# Nanobody designs against a Bacillota PTS lactose/cellobiose transporter subunit IIA

Target, PTS lactose/cellobiose transporter subunit IIA: METETEQHIMGIILHSGEANKKAFAALGEVRKRNFEQARALIKEASKESVQAHKVQTKLMQQEADDQKLEMNLLVVHAQDHLMNSLLTIDLIEELIEVFYELHH

Starting nanobody, numbered sequentially: QVQLQESGGGLVEAGGSLRLSCLGSGLSSSILQLGWFRQAPGKEREFVASILWSNGLTNYADSVKGRFTISRDNAKNTVYLQMSSLKPEDTAVYYCAGMTYNLRLVWGQGTQVTVSS

Computed backbone of the complex, before any changes:
């Protein structure tokens, strides 16, 4: 990646992907009834989400400085990853608690 | 279509507090994040704080960390900026901005904050 913008876009993809992986791993622990481990993994997924958000905020600052971002397939792909990871974390977090309540 | 309107600005003494509000319409499926920017007389507009609309994660400029808090109320379509320990250098017009999924910003009209010594 040659530009700061391209580095930021790849950062969003990487952190969103890690968040998604950890969130699904948390659900895998729920299937084993390892709720403590599931909650730890979803917390780690949330930390990756924070990193992706920090990178997204840099893009907001760039647009505010009239450094207009070009829309291309990579940018669209990064936004898809971010949104999917946010929804995945929220949903799996709720599922962890629902299944915990059902077993206790 | 996203539309934003700020309120809550005013005159306050140094060390004081203010809460700014940004009322939005069209936020739910169009907005990735909302934020506050400010522009002091004769200066470039600068980032203050942002919040992801979907889950509430926040970010702050170093100059306001620990003094300002951004928050949201999704039921009221409103974002807040709680400002405390205000300094004269915080004097500016404060703008609410929304970043859409195509990475464009929609701006409010701005609200003046004046901090006197």
């Amino acid at each position: 990646m040659e530009t700061e913008t391209e580095q930021h876009i790849m950062g969003i993809i990487l952190h969103s992907g890690e968040a998604n992986k950890k969130a699904f791993a948390a659900l895998g622990e729920v299937r084993k009834r390892n709720f403590e481990q599931a909650r730890a993994l979803i917390k780690e997924a949330s930390k990756e989400s924070v990193q992706a958000h920090k990178v997204q905020t840099k893009l907001m600052q760039q647009e505010a400085d009239d450094q207009k971002l070009e829309m291309n397939l990579l940018v669209v792909h990064a936004q898809d990853h971010l949104m999917n990871s946010l929804l995945t974390i929220d949903l799996i977090e709720e599922l962890i608690e629902v299944f915990y309540e059902l077993h206790h | 279509q996203v539309q934003l309107q700020e309120s809550g600005g005013g005159l306050v003494e140094a060390g004081g507090s203010l809460r700014l509000s940004c009322l939005g319409s069209g936020l739910s499926s169009s907005i990735l994040q909302l934020g506050w920017f400010r522009q002091a007389p004769g200066k470039e507009r600068e980032f203050v704080a942002s919040i992801l609309w979907s889950n509430g994660l926040t970010n702050y400029a170093d100059s306001v960390k620990g003094r300002f808090t951004i928050s949201r109320d999704n039921a009221k379509n409103t974002v807040y900026l709680q400002m405390s320990s205000l300094k004269p250098e915080d004097t500016a017009v404060y703008y609410c901005a929304g970043m859409t999924y195509n990475l464009r910003l929609v701006w409010g009209q701005g609200t003046q904050v004046t901090v006197s010594s």

All structures and outcomes here were computed, and none reflects a measured affinity.

## Design 1: p.Leu34Met + p.Asn55His

With mutations in CDR1 and CDR2, this design scored above the starting nanobody and became the running best. Asn55 had only grazed target Leu86 and Asp90, whereas histidine packed against the former and hydrogen-bonded to the latter. Residue 34 remained marginal to target Met60, making His55 the likelier, though unisolated, contributor.

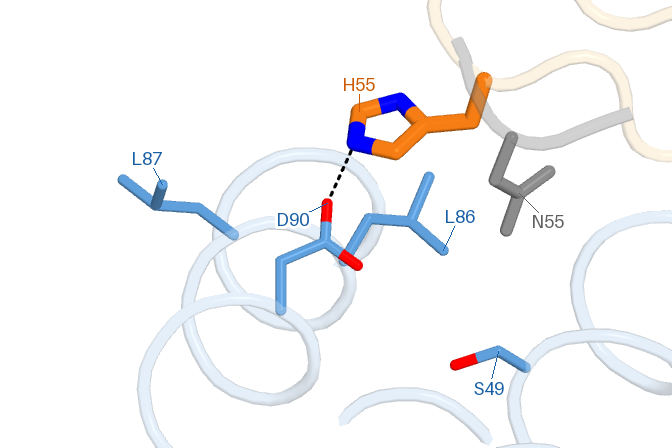
p.Asn55His (old side chain gray, new orange) beside target Ser49, Leu86, Leu87 and Asp90 (blue). Dashes in these pictures mark polar contacts in a single prediction; a bond that most other predictions lack is treated as absent in the text.

## Design 2: p.Leu32Asn + p.Arg104Glu

This CDR1 and CDR3 pair was inferior to the running best by the score. Residue 32 traded packing on target Gln56 for a hydrogen bond to target Gln79. Glu104 removed a positive charge near target Lys68, but also lost arginine's hydrogen bond to the target Leu69 backbone. Either loss could have mattered.

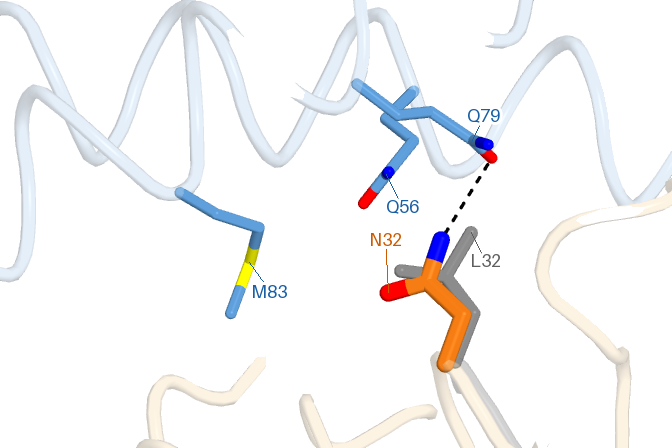
p.Leu32Asn with target Gln56, Gln79 and Met83.

## Design 3: p.Gly35Tyr + p.Ser50Arg

Enlarging these CDR1 and CDR2 residues made the nanobody far less likely to bind, by the model. No reliable complex was predicted. Gly35 had lain at the edge of target Met60 and Ser50 had hydrogen-bonded to target Thr57, so bulky replacements may have crowded that helix.

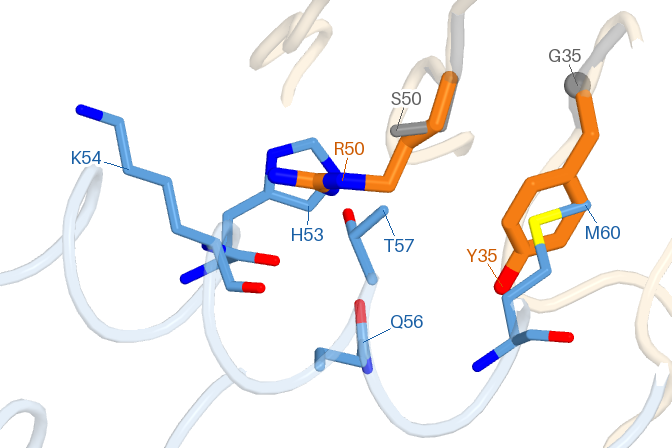
p.Ser50Arg and p.Gly35Tyr, laid onto the earlier design's pose, with target His53, Thr57 and Met60.

## Design 4: p.Gly35Asn + p.Ala97Ile

These CDR1 and CDR3 mutations scored far below the running best. Both small original residues had brushed target Met60, and their replacements left the binding orientation uncertain. There was perhaps little spare room around that methionine.

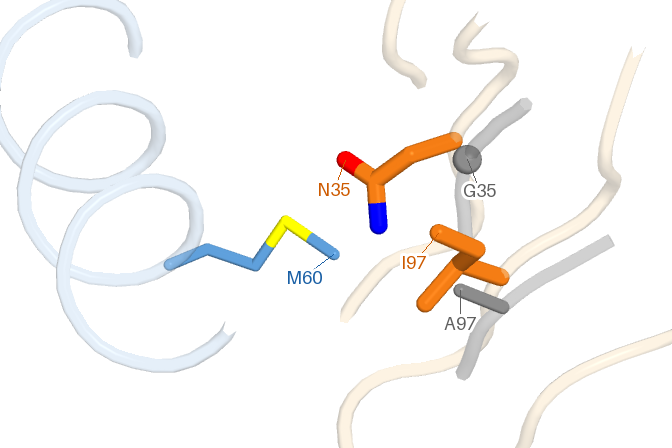
p.Gly35Asn and p.Ala97Ile with target Met60.

## Design 5: p.Met99Gln + p.Arg104Glu

Two CDR3 mutations left the score about level, and the running best stood. Gln99 kept methionine's packing on target Met60 but not on target Glu63, which Glu104 only skimmed. New contacts between binder Tyr101 and target Gln79 may have compensated. Since Glu104 was tolerated here, Asn32 became the likelier liability in design 2.

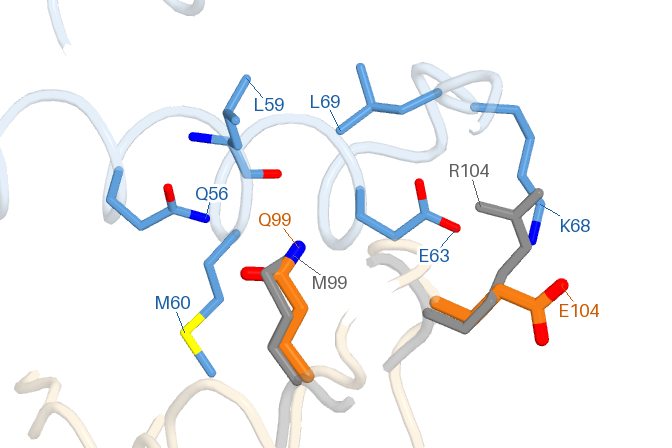
p.Met99Gln and p.Arg104Glu with target Met60, Glu63, Lys68 and Leu69.

## Design 6: p.His55Arg + p.Met99Gln

This CDR2 and CDR3 combination scored on a par with the running best and was not retained. Arg55 preserved the packing on target Leu86 and formed a salt bridge with target Asp90, while Gln99 again touched target Met60. Either arginine or histidine apparently could serve the aspartate.

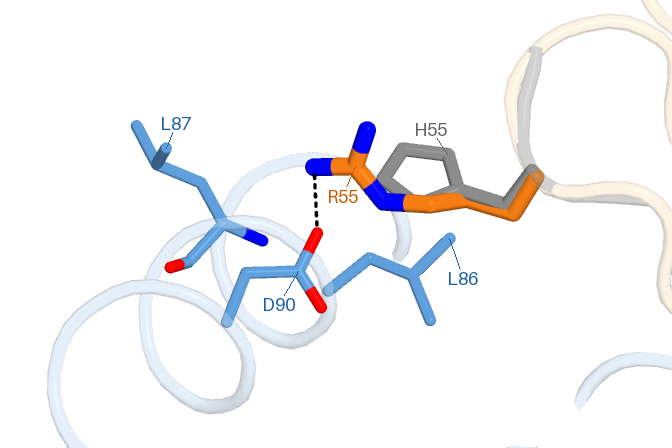
p.His55Arg with target Leu86, Leu87 and Asp90.

## Design 7: p.Ser50Asp + p.Asn102Gly

Mutated in CDR2 and CDR3, this design was superior by the score and became the running best. Asp50 kept serine's hydrogen bond to target Thr57, packed against it, and replaced binder Gln33 as the partner of target His53. A short carboxylate can accept bonds from both hydroxyl and imidazole groups. Asn102 had scarcely reached target Met71, whereas Gly102 bonded through its backbone to target Gln79, possibly helped by its flexibility. Both mutations may have contributed.

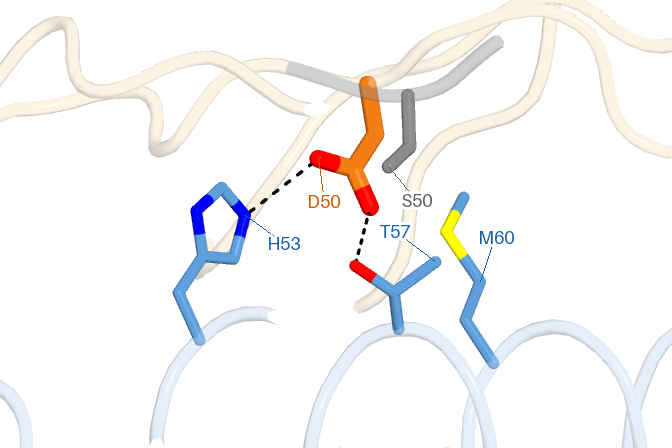
p.Ser50Asp with target His53, Thr57 and Met60.

## Design 8: p.Gly102Lys + p.Leu105Tyr

The model rated this CDR3 double mutant far less likely to bind than the running best. It could not be placed confidently on the target. Lysine may have disturbed the backbone bond to target Gln79, or tyrosine may have overfilled leucine's seat on target Met60, Glu63 and Ala64.

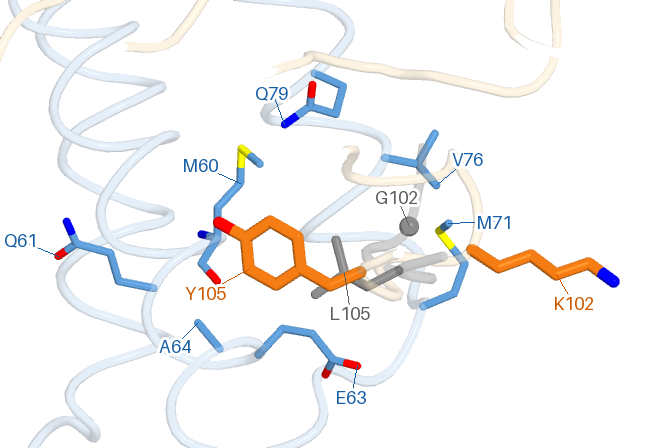
p.Leu105Tyr and p.Gly102Lys with target Met60, Glu63, Ala64 and Gln79.

## Design 9: p.Leu52Val + p.Leu57Ser

Shortening two CDR2 leucines gave a design that scored below the running best. Val52 still packed on target His53 and added target Met83 and Leu86. Ser57 hydrogen-bonded to the histidine but gave up leucine's packing on it and on target Val50, plausibly a poor exchange at a partly hydrophobic patch.

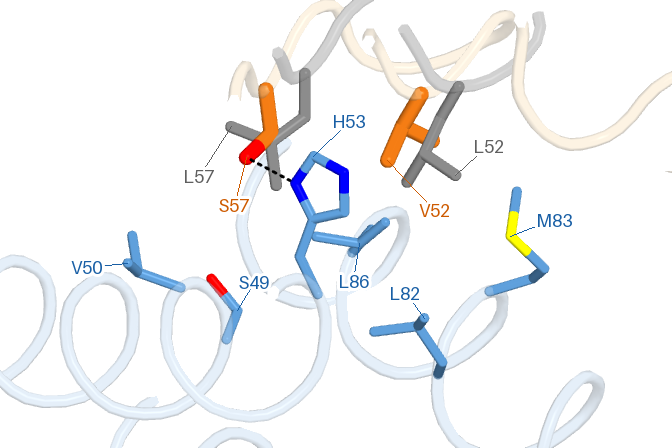
p.Leu52Val and p.Leu57Ser with target Val50, His53, Met83 and Leu86.

## Design 10: p.Asp50Ser + p.Leu57His

This CDR2 pair was far inferior by the score. Restoring Ser50 kept the bond to target Thr57 but dropped the one to target His53. His57 packed on target Ser49, Val50 and His53, while binder Leu32, Met99 and Tyr101 each lost a packing partner. The result was consistent with a benefit from Asp50, although His57 confounded the comparison.

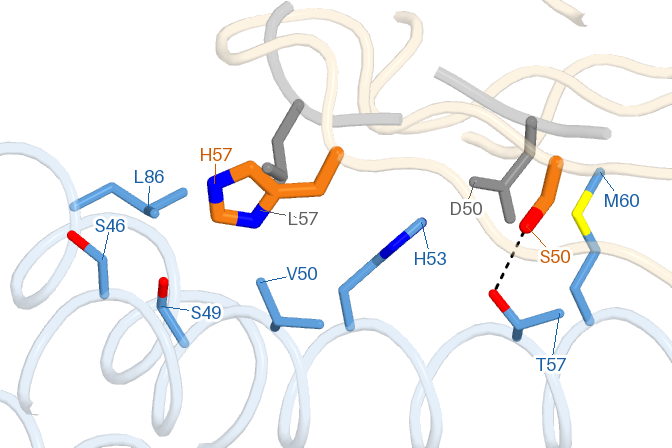
p.Leu57His and p.Asp50Ser with target Ser49, Val50, His53 and Thr57.

## Design 11: p.His55Ile + p.Leu57Ile

With two isoleucines in CDR2, the design scored far below the running best. Ile55 packed on target Leu86 but could not hydrogen-bond to target Asp90. Ile57 lost target Val50 and made only glancing contact with target His53 and Leu86, suggesting that leucine's shape mattered as well as its hydrophobicity.

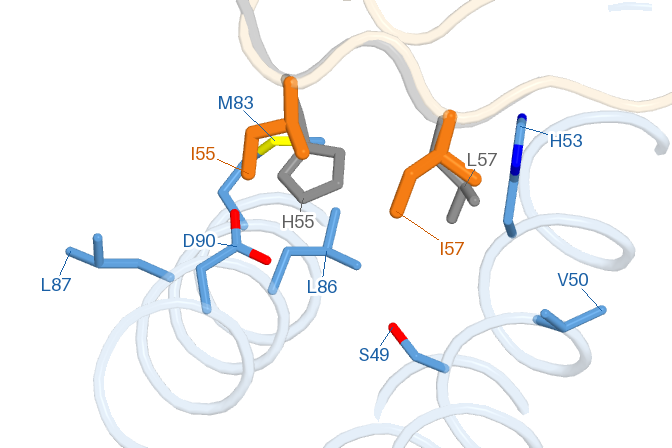
p.Leu57Ile and p.His55Ile with target Val50, His53, Leu86 and Asp90.

## Design 12: p.Asp50Met + p.Leu52Tyr

By the model, these larger CDR2 residues made binding much less likely. Met50 exchanged the hydrogen bonds to target His53 and Thr57 for packing on target Met60. Tyr52 extended beyond target His53 to Leu82, Met83 and Leu86 and bonded to target Gln56. However, binder Leu32 and Gln33 lost packing and binder Glu44 approached the like-charged target Asp65, hinting at a shifted fit.

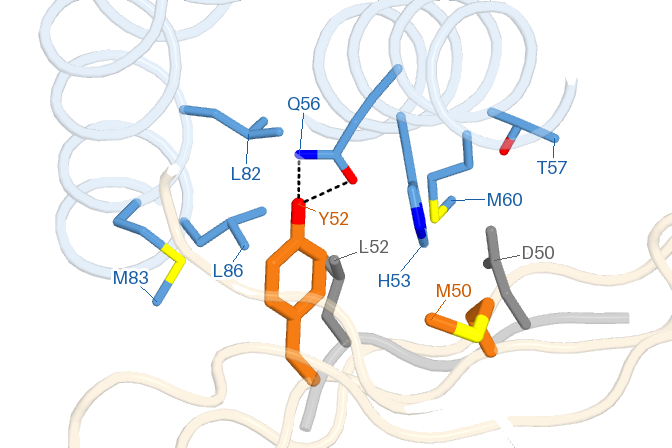
p.Leu52Tyr and p.Asp50Met with target His53, Gln56, Thr57, Met60 and Met83.

## Design 13: p.Asp50Glu + p.Asn59Thr

These conservative CDR2 mutations were inferior to the running best by the score. Glu50 preserved the hydrogen bonds to target His53 and Thr57, but Thr59 lost asparagine's bond to that threonine. The missing bond or the longer acidic side chain could have been responsible.

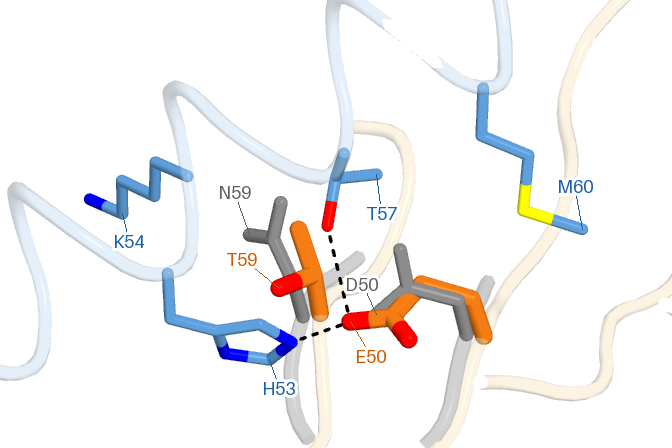
p.Asp50Glu and p.Asn59Thr with target His53, Lys54 and Thr57.

## Design 14: p.Gly35Leu + p.Leu57Thr

This CDR1 and CDR2 design scored well below the running best, a large drop. Leu35 packed on target Met60 where glycine had hardly reached, but binder Gln33 lost that contact and framework Phe37 left target Ala64, as though displaced. Thr57 lost target Val50 and merely brushed target His53.

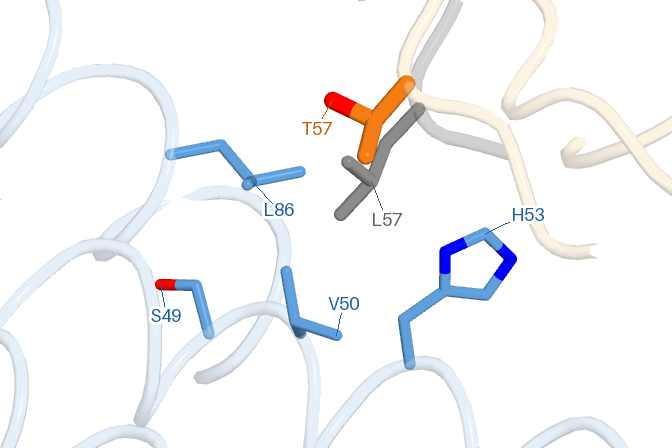
p.Leu57Thr with target Ser49, Val50, His53 and Leu86.

## Design 15: p.Gly35Ala + p.Gly102Pro

Replacing glycines in CDR1 and CDR3 proved far inferior by the score. Ala35 packed on target Met60 and Pro102 on target Met71, but the backbone bond to target Gln79 disappeared. Proline is rigid and lacks an amide hydrogen, which may explain this, although even alanine could have crowded position 35.

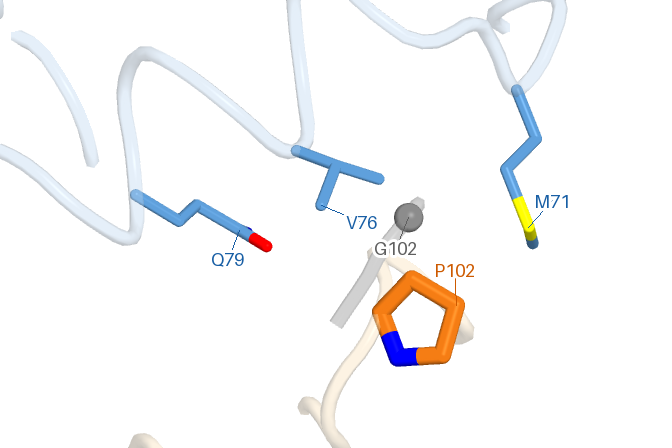
p.Gly102Pro with target Met71, Val76 and Gln79.

## Design 16: p.Gln33Tyr + p.Leu52Ile

This CDR1 and CDR2 pair was much less likely to bind, by the model. Tyr33 spread over target His53, Gln56, Met60 and Met83 but lost glutamine's hydrogen bond to Gln56. Ile52 added packing on target Met83 and Leu86. Binder Leu32, Phe47 and Asp50 each lost packing, so the added bulk may have unsettled its neighbors.

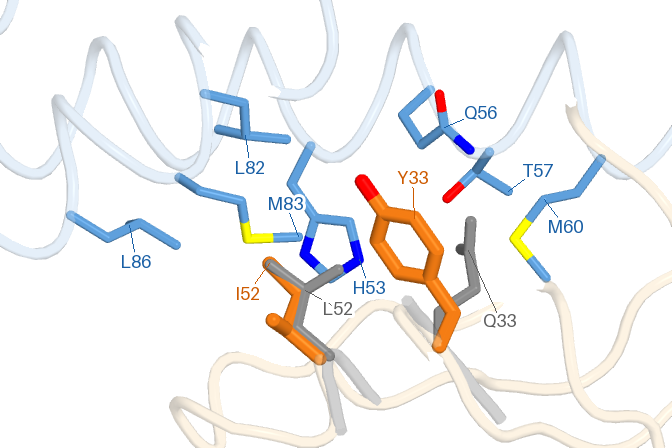
p.Gln33Tyr and p.Leu52Ile with target His53, Gln56, Met60, Met83 and Leu86.

## Design 17: p.Gln33Glu + p.Leu103Gly

These CDR1 and CDR3 mutations scored above the running best and were carried forward. Glu33 retained the bond to target Gln56 and packing on target Met60, and added a hydrogen bond to target His53, a suitable partner for a carboxylate. Gly103 relinquished packing on target Glu63, Leu69 and Val75, while binder Leu52 and Leu57 gained target Met83 and Leu86, respectively. The new bond, a more flexible CDR3, or both may have helped.

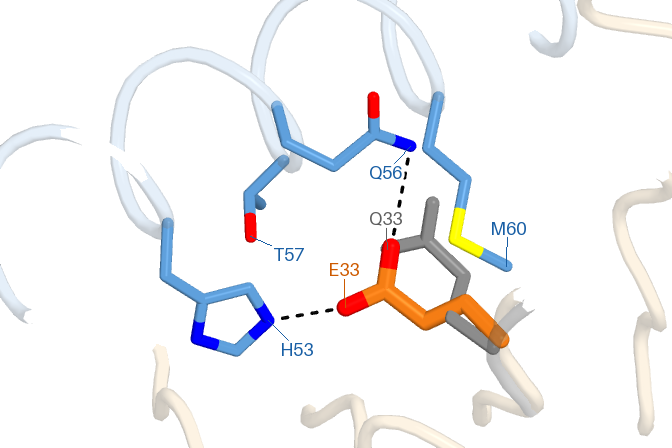
p.Gln33Glu with target His53, Gln56, Thr57 and Met60.

## Design 18: p.Leu32Ile + p.Gly103Val

With β-branched residues in CDR1 and CDR3, the design scored below the running best. Ile32 kept target Gln79 but lost leucine's packing on target Gln56 and Met83. Val103 packed on target Leu59, Glu63 and Leu69, more than glycine had, yet this evidently did not offset the losses.

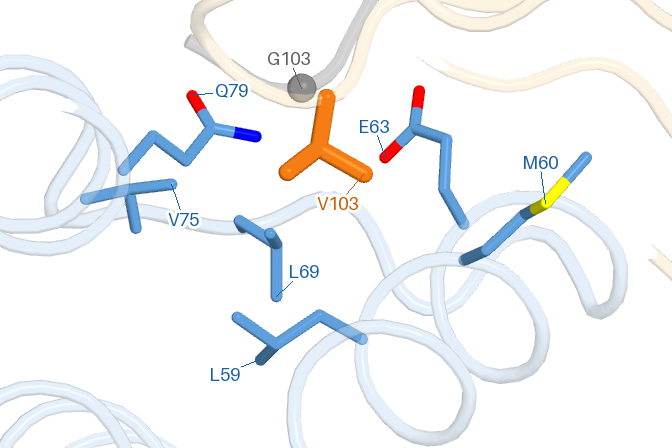
p.Gly103Val with target Leu59, Glu63, Leu69 and Val75.

## Design 19: p.Asp50Leu + p.His55Asn

This CDR2 pair was far inferior to the running best by the score. No dependable complex emerged. Leucine could not reproduce aspartate's hydrogen bond to target Thr57, and Asn55 had previously made little contact with target Leu86 and Asp90, so two polar anchors were probably weakened together.

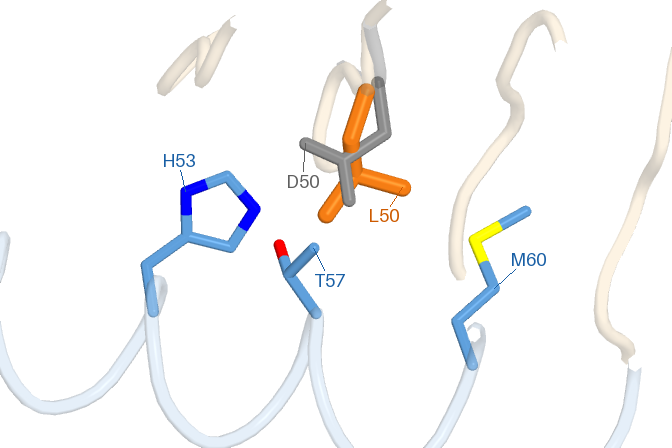
p.Asp50Leu, laid onto the earlier design's pose, with target His53, Thr57 and Met60.

## Final design

Design 17 was the overall best, scoring far above the start with a confidently predicted interface. It carried p.Gln33Glu + p.Leu34Met + p.Ser50Asp + p.Asn55His + p.Asn102Gly + p.Leu103Gly.

Final sequence: QVQLQESGGGLVEAGGSLRLSCLGSGLSSSILEMGWFRQAPGKEREFVADILWSHGLTNYADSVKGRFTISRDNAKNTVYLQMSSLKPEDTAVYYCAGMTYGGRLVWGQGTQVTVSS

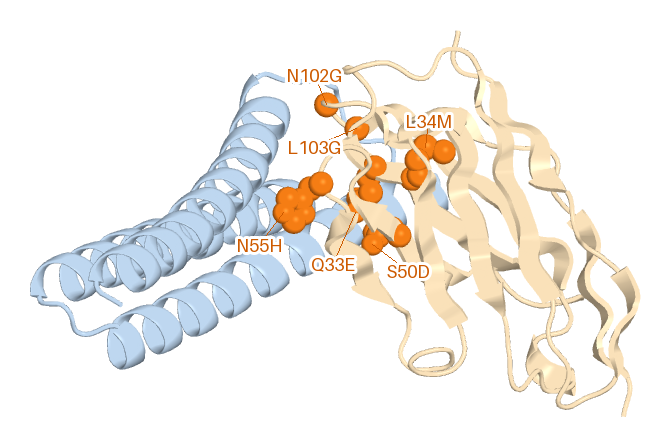
The final complex, with the target pale blue, the binder pale orange and side chains differing from the start as orange spheres.

## What the predictions favored

Mutations came in pairs, so individual preferences remained inferences. Along the target helix bearing His53, Gln56 and Thr57, the predictions favored hydrogen-bonding partners: binder Glu33, Asp50 and Asn59. Target Leu86 and Asp90 suited a residue at binder position 55 that could both pack and donate a bond, histidine or arginine.

Hydrophobic packing surrounded these anchors. Leucines at binder positions 32, 52 and 57 covered target Val50, His53, Gln56, Gln79, Met83 and Leu86, with binder Tyr101 also on Gln79 and Met83. Framework Phe37, Phe47 and Trp107, with CDR3 Met99 and Leu105, covered the target helix from Thr57 to Ala64. Glycine was favored at binder position 102, whose backbone bonded to target Gln79, and accommodated at 103.

The predictions argued against any side chain at binder position 35, bulky or nonpolar residues at 50, tyrosine at 33, 52 or 105, and polar or β-branched replacements for leucines 32 and 57. Extra packing generally did not compensate for a lost hydrogen bond or a displaced neighbor.